# Fitting a Minibinder to an Acidic Face of a Cupin

A glutamate on a loop of our target, a cupin type-2 domain-containing protein, meets four residues from a single helix of an 85-residue minibinder. More acids lie nearby, along with a proline, an isoleucine and several histidines. All structures and outcomes here are model predictions, untested by experiment.

Target sequence: MVSLQSLDDLEGEPHAELFPGEEPQTIRLSLDEGEEIAPHQHPDRQIVFHQLSGAVDVTLGEETYELSPGDVARFDGDQYVSPKARSDSEALLVLAPREE

Starting binder: NDVAGLSPRAKEMLEKYFGSPELYNYIYRALKRLAKNPRLSEEDREEARYFQSFLAGFVLSDAPVTERDERIFERMRDFYRRFIA

Co-folded model of the target and the binder:
């Protein structure tokens, strides 16, 4: 069995869920140039952040990482994360259950 | 319909201060338009950007709601009512 979703068919901003109610939680992040999401946490999650288009500065705690198209970051969701778009951008996020 | 990715506490706060969690995207888009509206003062545009940024981060978190969060929601509701019916 497969769940199949095209990113362009999703509604919602800045976040849109691909497979509501299914694990792992999978989200399209869409930000216009200059938009910022205030620091927040995803408790008990490991985050995979795949930058698809545009550039985003992702601040994790006190460090900032620039992601360009094709970059993939993996980080602990217990950290405070704050993305800020340098340009109109899209990313795919997977919020996996935390493992030991 | 529920909005994508809203935590249970975000749904409760949207219900409490705005009347329905289903309004999330309408509120977010309105704040985004205000943040870019050249007819507003820079102070009001900055406040809209602040609320836009705060709301985006808050809705995905399951962290406990703090007194500070409550005060920001009150300010955001008052700001929203001032500019958006």
């Amino acid at each position: 069995m497969v769940s199949l979703q095209s990113l362009d068919d999703l509604e919602g901003e800045p976040h849109a869920e691909l497979f509501p109610g299914e694990e792992p939680q999978t989200i399209r992040l869409s930000l216009d140039e200059g938009e910022e999401i205030a620091p927040h946490q995803h408790p008990d999650r490991q985050i995979v952040f795949h930058q698809l288009s545009g550039a985003v500065d992702v601040t994790l705690g006190e460090e900032t990482y620039e992601l360009s198209p094709g970059d993939v970051a993996r980080f602990d969701g217990d950290q405070y994360v704050s993305p800020k778009a340098r340009s109109d951008s899209e990313a795919l996020l997977v919020l996996a259950p935390r493992e030991e | 319909n529920d909005v994508a990715g809203l935590s249970p506490r975000a749904k409760e706060m949207l219900e409490k201060y705005f009347g329905s969690p289903e309004l999330y995207n309408y509120i977010y888009r309105a704040l985004k338009r205000l943040a870019k509206n050249p007819r507003l003062s820079e102070e009001d545009r900055e406040e809209a950007r602040y609320f836009q940024s705060f709301l985006a981060g808050f809705v995905l978190s399951d962290a406990p709601v703090t007194e500070r969060d409550e005060r920001i929601f009150e300010r955001m509701r008052d700001f929203y009512r001032r500019f958006i019916a």

That glutamate is the target's Glu13. The binder's helix 2 faces it, Asp32 and Glu35, while helix 3 reaches toward Ile37, His40 and His42. Each mutant is built on, and compared with, the best design so far: the template.

## Helix 3 and the interface edge

If we introduce L60Q, should we expect the binder to improve?

Result: No, expect no meaningful change. The binder's Leu60 rests on the target's His15 and His42. Glutamine keeps both, reaches His40 and adds a backbone hydrogen bond to His42. Histidines suit polar and greasy neighbours alike, which may explain the tie.

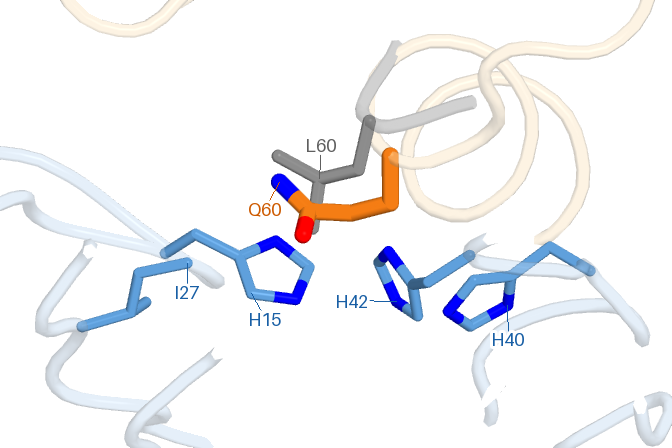
L60Q beside target His15, Ile27, His40 and His42, with the old side chain gray, the new one orange and the target's residues blue. Here and below, any dashes link polar atoms that lie close in one sampled model; the description keeps to bonds found in a majority of the models.

Is the G57L mutant predicted to be the better binder?

Result: No, predicted comparable. Gly57 in helix 3 only grazes the target, whereas leucine presses against Ile37 and His40. The gain may be offset elsewhere, since the binder's Ser53 loses its hydrogen bonds and Lys36 its salt bridge.

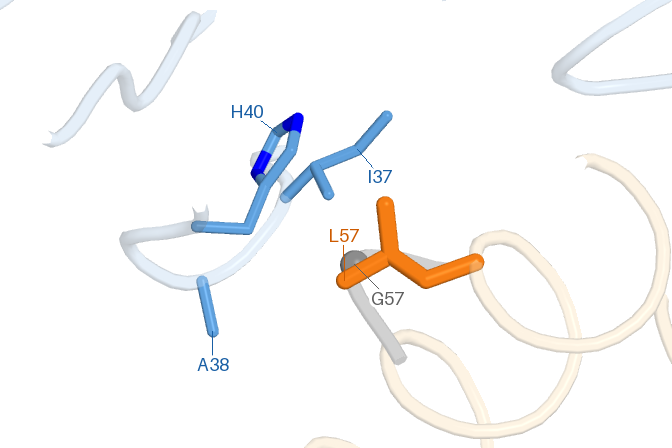
G57L with target Ile37, Ala38 and His40.

How do A4D and N25T together affect the predicted favourability of binding?

Result: It is essentially unaffected. In a binder loop, Asp4 meets the target's Pro20, where alanine merely brushed His15 and Glu17. In helix 2, Thr25 gives up asparagine's hydrogen bond to the Glu13 backbone. Both effects could be small, or they could cancel.

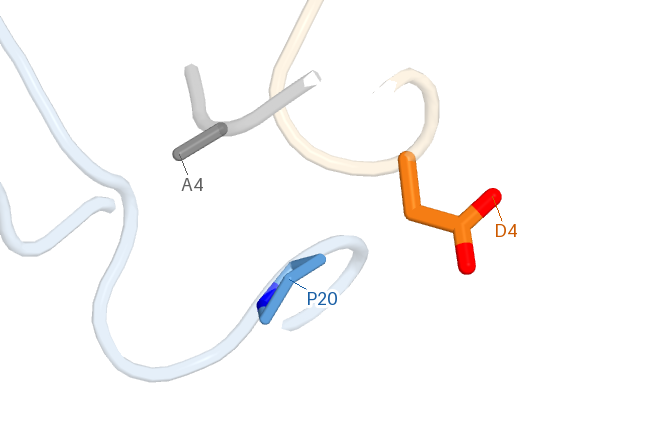
A4D near target Pro20, with the old binder laid onto the new pose.

## The centre of the interface

Relative to the template, is the S53K/A56Q mutant predicted to bind more tightly or more loosely?

Result: Far more loosely, with no reliable bound structure. In the template's helix 3, Ser53 hydrogen-bonds to the backbone of the target's Glu36 and Ala38, and Ala56 nestles against Pro14 and Ile37. Long polar side chains may not fit so close in, though either change could be responsible.

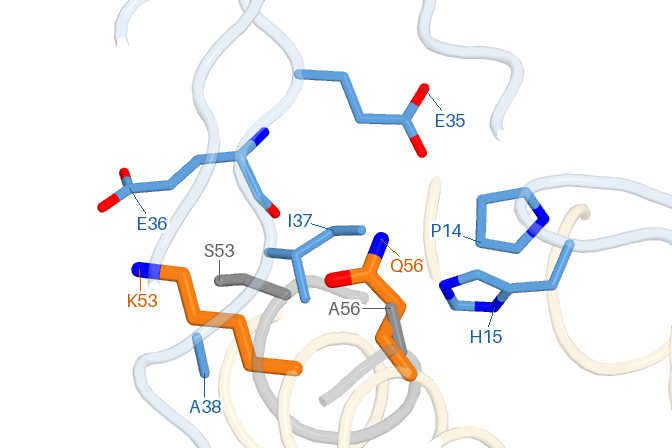
S53K and A56Q with target Pro14, His15 and Glu35 through Ala38.

Compared with the template, does Y28F/K32Y improve predicted binding?

Result: No, it declines sharply, and the model finds no convincing placement. In helix 2, Tyr28 normally lies on the target's Glu13 and Pro14 and hydrogen-bonds to Glu35, while Lys32 forms salt bridges with Glu13 and Asp32. The pair removes both a hydroxyl and a positive charge that suit these acids.

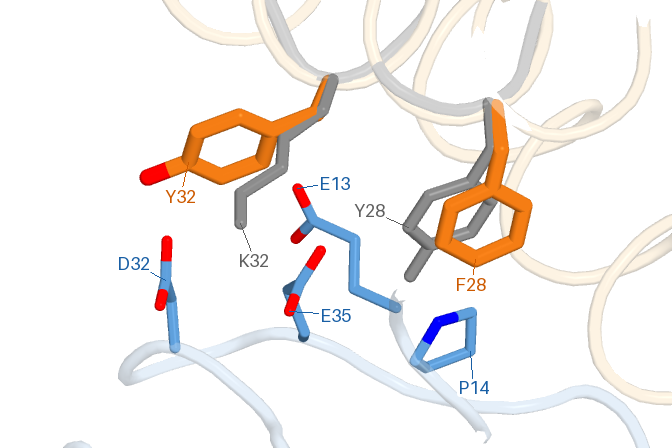
Y28F and K32Y laid onto the earlier design's pose, with target Glu13, Pro14, Asp32 and Glu35.

Where is the G57F mutant predicted to land relative to the template?

Result: Far below it, with no dependable pose. The space between Gly57 and the target's Ile37, Ala38 and His40 accepts leucine, but a rigid aromatic ring is probably too much.

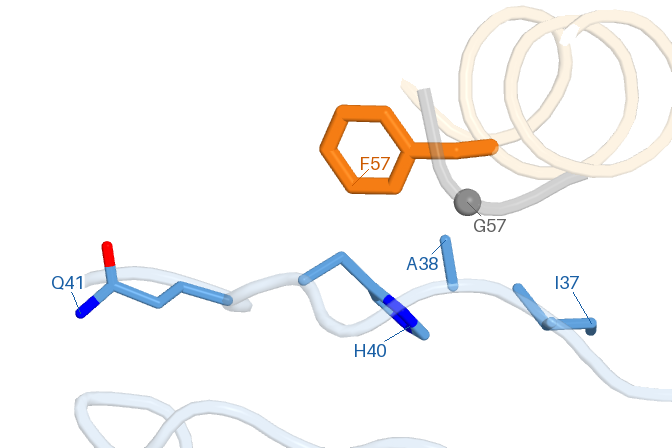
G57F with target Ile37, Ala38, His40 and Gln41.

Should we expect S53F to improve the binder?

Result: No, expect about the same. Phenylalanine trades serine's side-chain hydrogen bonds for packing along the target's Glu36 through Pro39, and the backbone-to-backbone bond with Ala38 survives. The new packing seems to compensate, even though the binder's Tyr28 also loses its bond to Glu35.

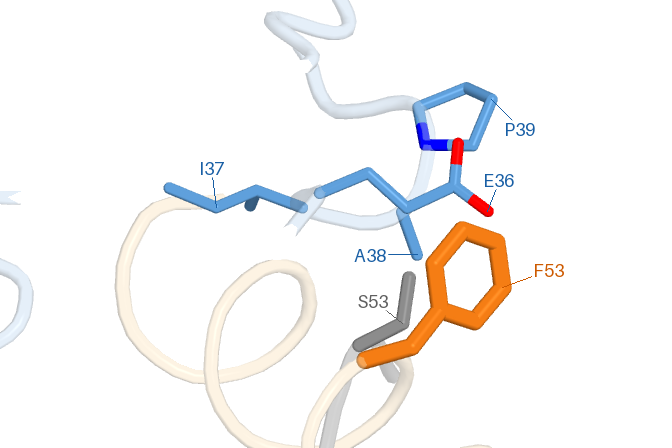
S53F with target Glu36, Ile37, Ala38 and Pro39.

## The acidic patch and its neighbours

Is the Y28M/L60T mutant predicted to be the better binder?

Result: No, predicted worse. Met28 keeps the target's Pro14 but lets go of Glu13 and Glu35, and the binder's Arg29 loses its salt bridge to Glu13. Thr60 still touches His15 and swaps packing on His42 for a backbone hydrogen bond. The weakened hold on the acids is a plausible cause, but neither change is isolated.

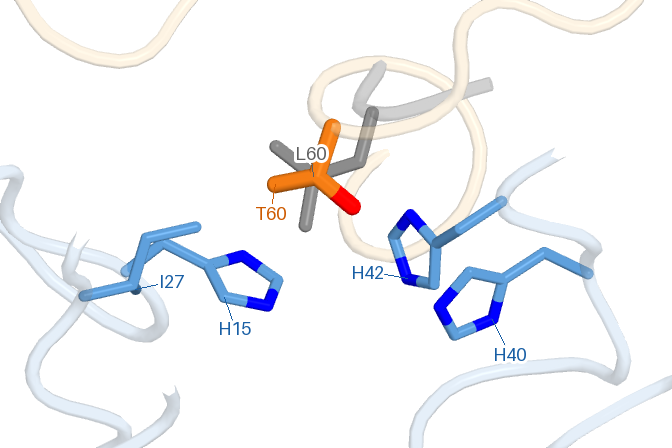
L60T with target His15, Ile27, His40 and His42.

What does Y28F alone do to the predicted favourability of binding?

Result: It goes down. The ring still sits on the target's Glu13 and Pro14, but without a hydroxyl it cannot hydrogen-bond to Glu35. S53F loses that bond at no net cost, so the hydroxyl's value may also lie in being polar among acids.

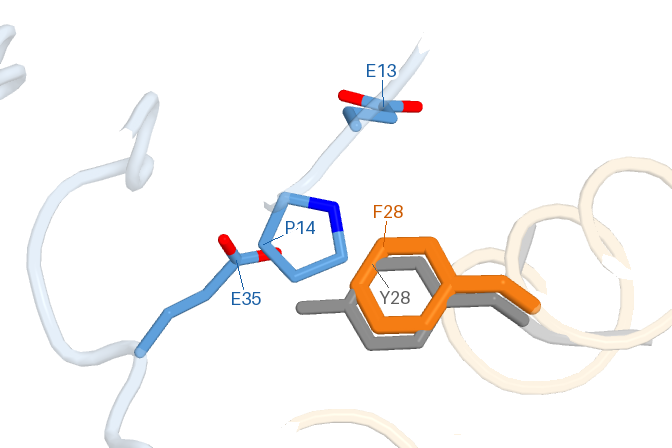
Y28F with target Glu13, Pro14 and Glu35.

Is the K32E mutant expected to bind more tightly or more loosely than the template?

Result: More loosely. Lysine's salt bridges disappear, and a negative charge now sits near the target's Asp32 and Glu35, where it probably repels them. New contacts from the binder's Asp62 to Gln41 and His42 do not make up the difference.

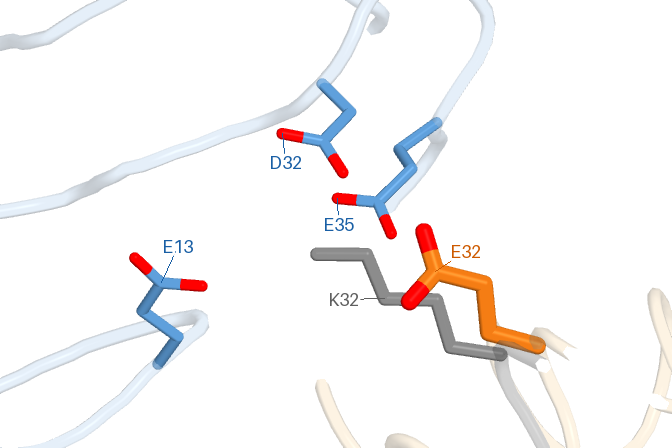
K32E with target Glu13, Asp32 and Glu35.

Compared with the template, does S53L improve predicted binding?

Result: No, it falls steeply, and no trustworthy complex emerges. Leucine cannot make serine's side-chain bonds to the target backbone at Glu36 and Ala38. Yet the larger phenylalanine is tolerated, so size alone is no explanation. Perhaps a flat ring can lie along this stretch where a branched chain cannot.

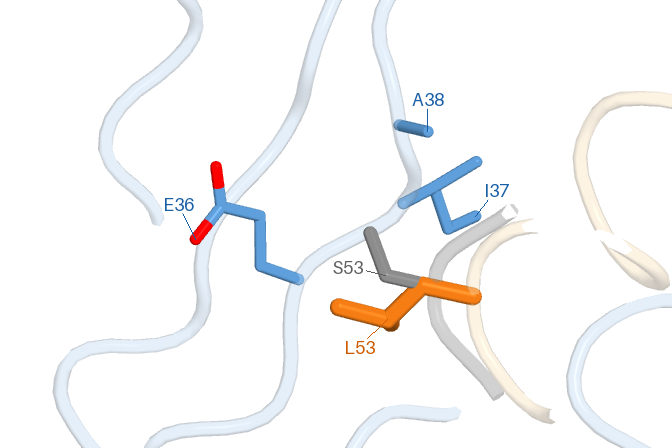
S53L with target Glu36, Ile37 and Ala38.

Where do the predictions place Y28M/K32M relative to the template?

Result: Far below it, without a credible binding pose. Two methionines offer the target's Glu13, Asp32 and Glu35 neither tyrosine's hydrogen bond nor lysine's charge. As with Y28F/K32Y, losing both appears to unmoor helix 2.

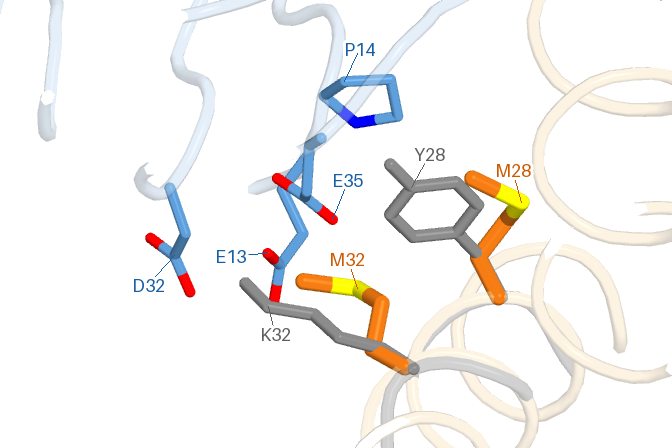
Y28M and K32M laid onto the earlier design's pose, with target Glu13, Pro14, Asp32 and Glu35.

If we introduce only K32M, should we expect improvement?

Result: No, expect a decline. Methionine is about as long as lysine but uncharged, and it only skims the target's Asp32 and Glu35. The salt bridges from position 32 vanish, as does the one from the binder's Arg29 to Glu13. Since a neutral residue also costs, the positive charge itself seems to matter.

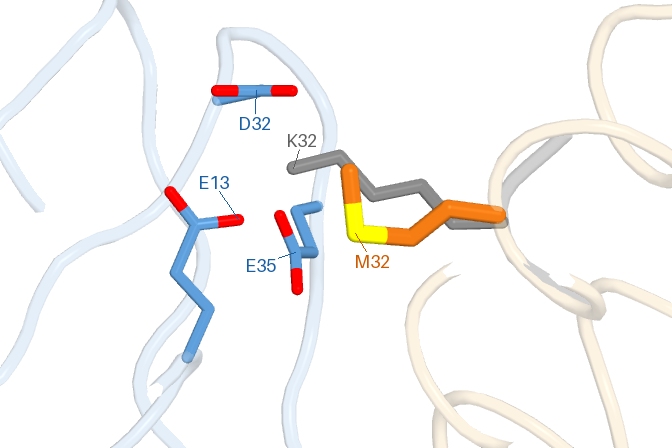
K32M with target Glu13, Asp32 and Glu35.

## Around the histidines

Is the S61G mutant predicted to be the better binder?

Result: Yes, predicted far better, and it becomes the template. Ser61, in the loop after helix 3, just brushes the target's Gln41, and glycine likewise makes only light contact, with His40 through His42. Its neighbours do gain: Leu60 reaches Ile27, and Asp62 forms a backbone-to-backbone hydrogen bond with Gln41.

Glycine's flexibility may let the loop settle against the target. Both contacts also appear separately in mutants that bring no improvement, however, so they do not fully explain the gain.

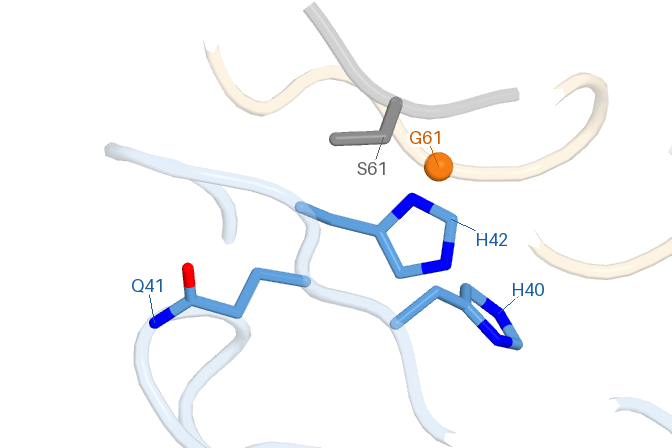
S61G with target His40, Gln41 and His42.

How does adding V59A and A63G affect the predicted favourability of binding?

Result: It goes up, and both changes join S61G in the template. Ala59 in helix 3 gives up most of valine's contact with the target's His15, while Gly63 in the loop stays marginal, near Pro43. Elsewhere on the binder, Val3 and Ala4 gain backbone hydrogen bonds to Glu17 and His15, and Tyr24 gains packing on Pro14. Trimming may allow a closer approach, though neither change can claim the credit alone.

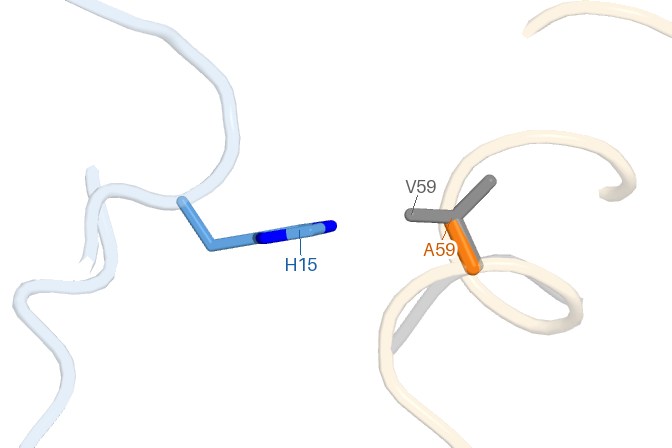
V59A with target His15.

Relative to this template, is Y24F/F73L predicted to bind more tightly or more loosely?

Result: More loosely. Phe24 in helix 2 keeps tyrosine's packing on the target's Pro14 and His15 but loses the hydrogen bond to His15. Position 73, in helix 4, has no lasting target contact either way. The missing hydroxyl is the visible suspect, but F73L could also disturb the binder's own fold.

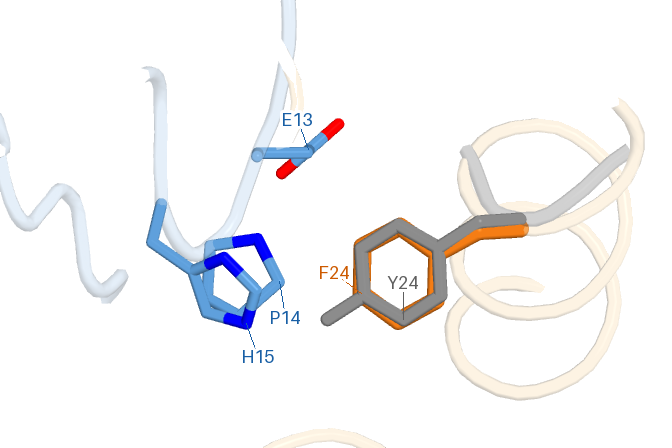
Y24F with target Glu13, Pro14 and His15.

## What this target wants

The best design carries V59A, S61G and A63G. It is predicted to bind far better than the start, with a confidently modelled interface.

Final binder: NDVAGLSPRAKEMLEKYFGSPELYNYIYRALKRLAKNPRLSEEDREEARYFQSFLAGFALGDGPVTERDERIFERMRDFYRRFIA

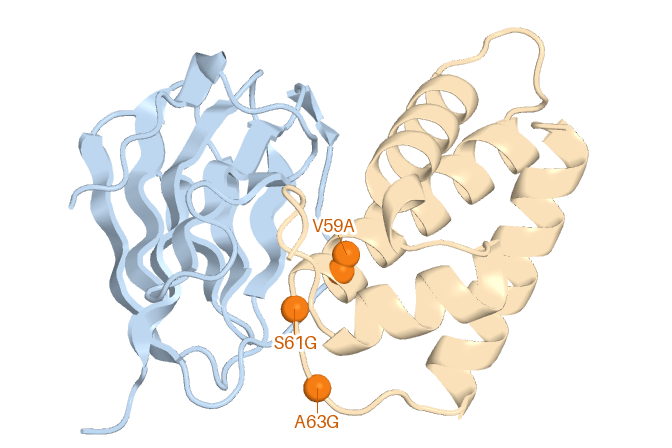
The whole final complex, with the target pale blue, the binder pale orange and the side chains that differ from the start as orange spheres.

On helix 2, the predictions favor a positive charge at position 32, where lysine bridges the target's Glu13, Asp32 and Glu35, flanked by Arg29 and Lys36. They favor tyrosine at 28, against Glu13 and Pro14, although its bond to Glu35 is absent from the final model. Less certainly, they favor tyrosine at 24, beside His15.

On helix 3, they favor serine or phenylalanine at 53, along the target's Glu36 to Ala38, and probably a small residue at 56. Position 57 accepts glycine or leucine, and 60 accepts leucine or glutamine. Near the histidines they favor small residues: glycine at 61 above all, then Ala59 and Gly63 as a pair.

The predictions argue against acidic or greasy residues at 32, leucine at 53, phenylalanine at 28 or 57, and most strongly against stripping the polar groups from 28 and 32 together.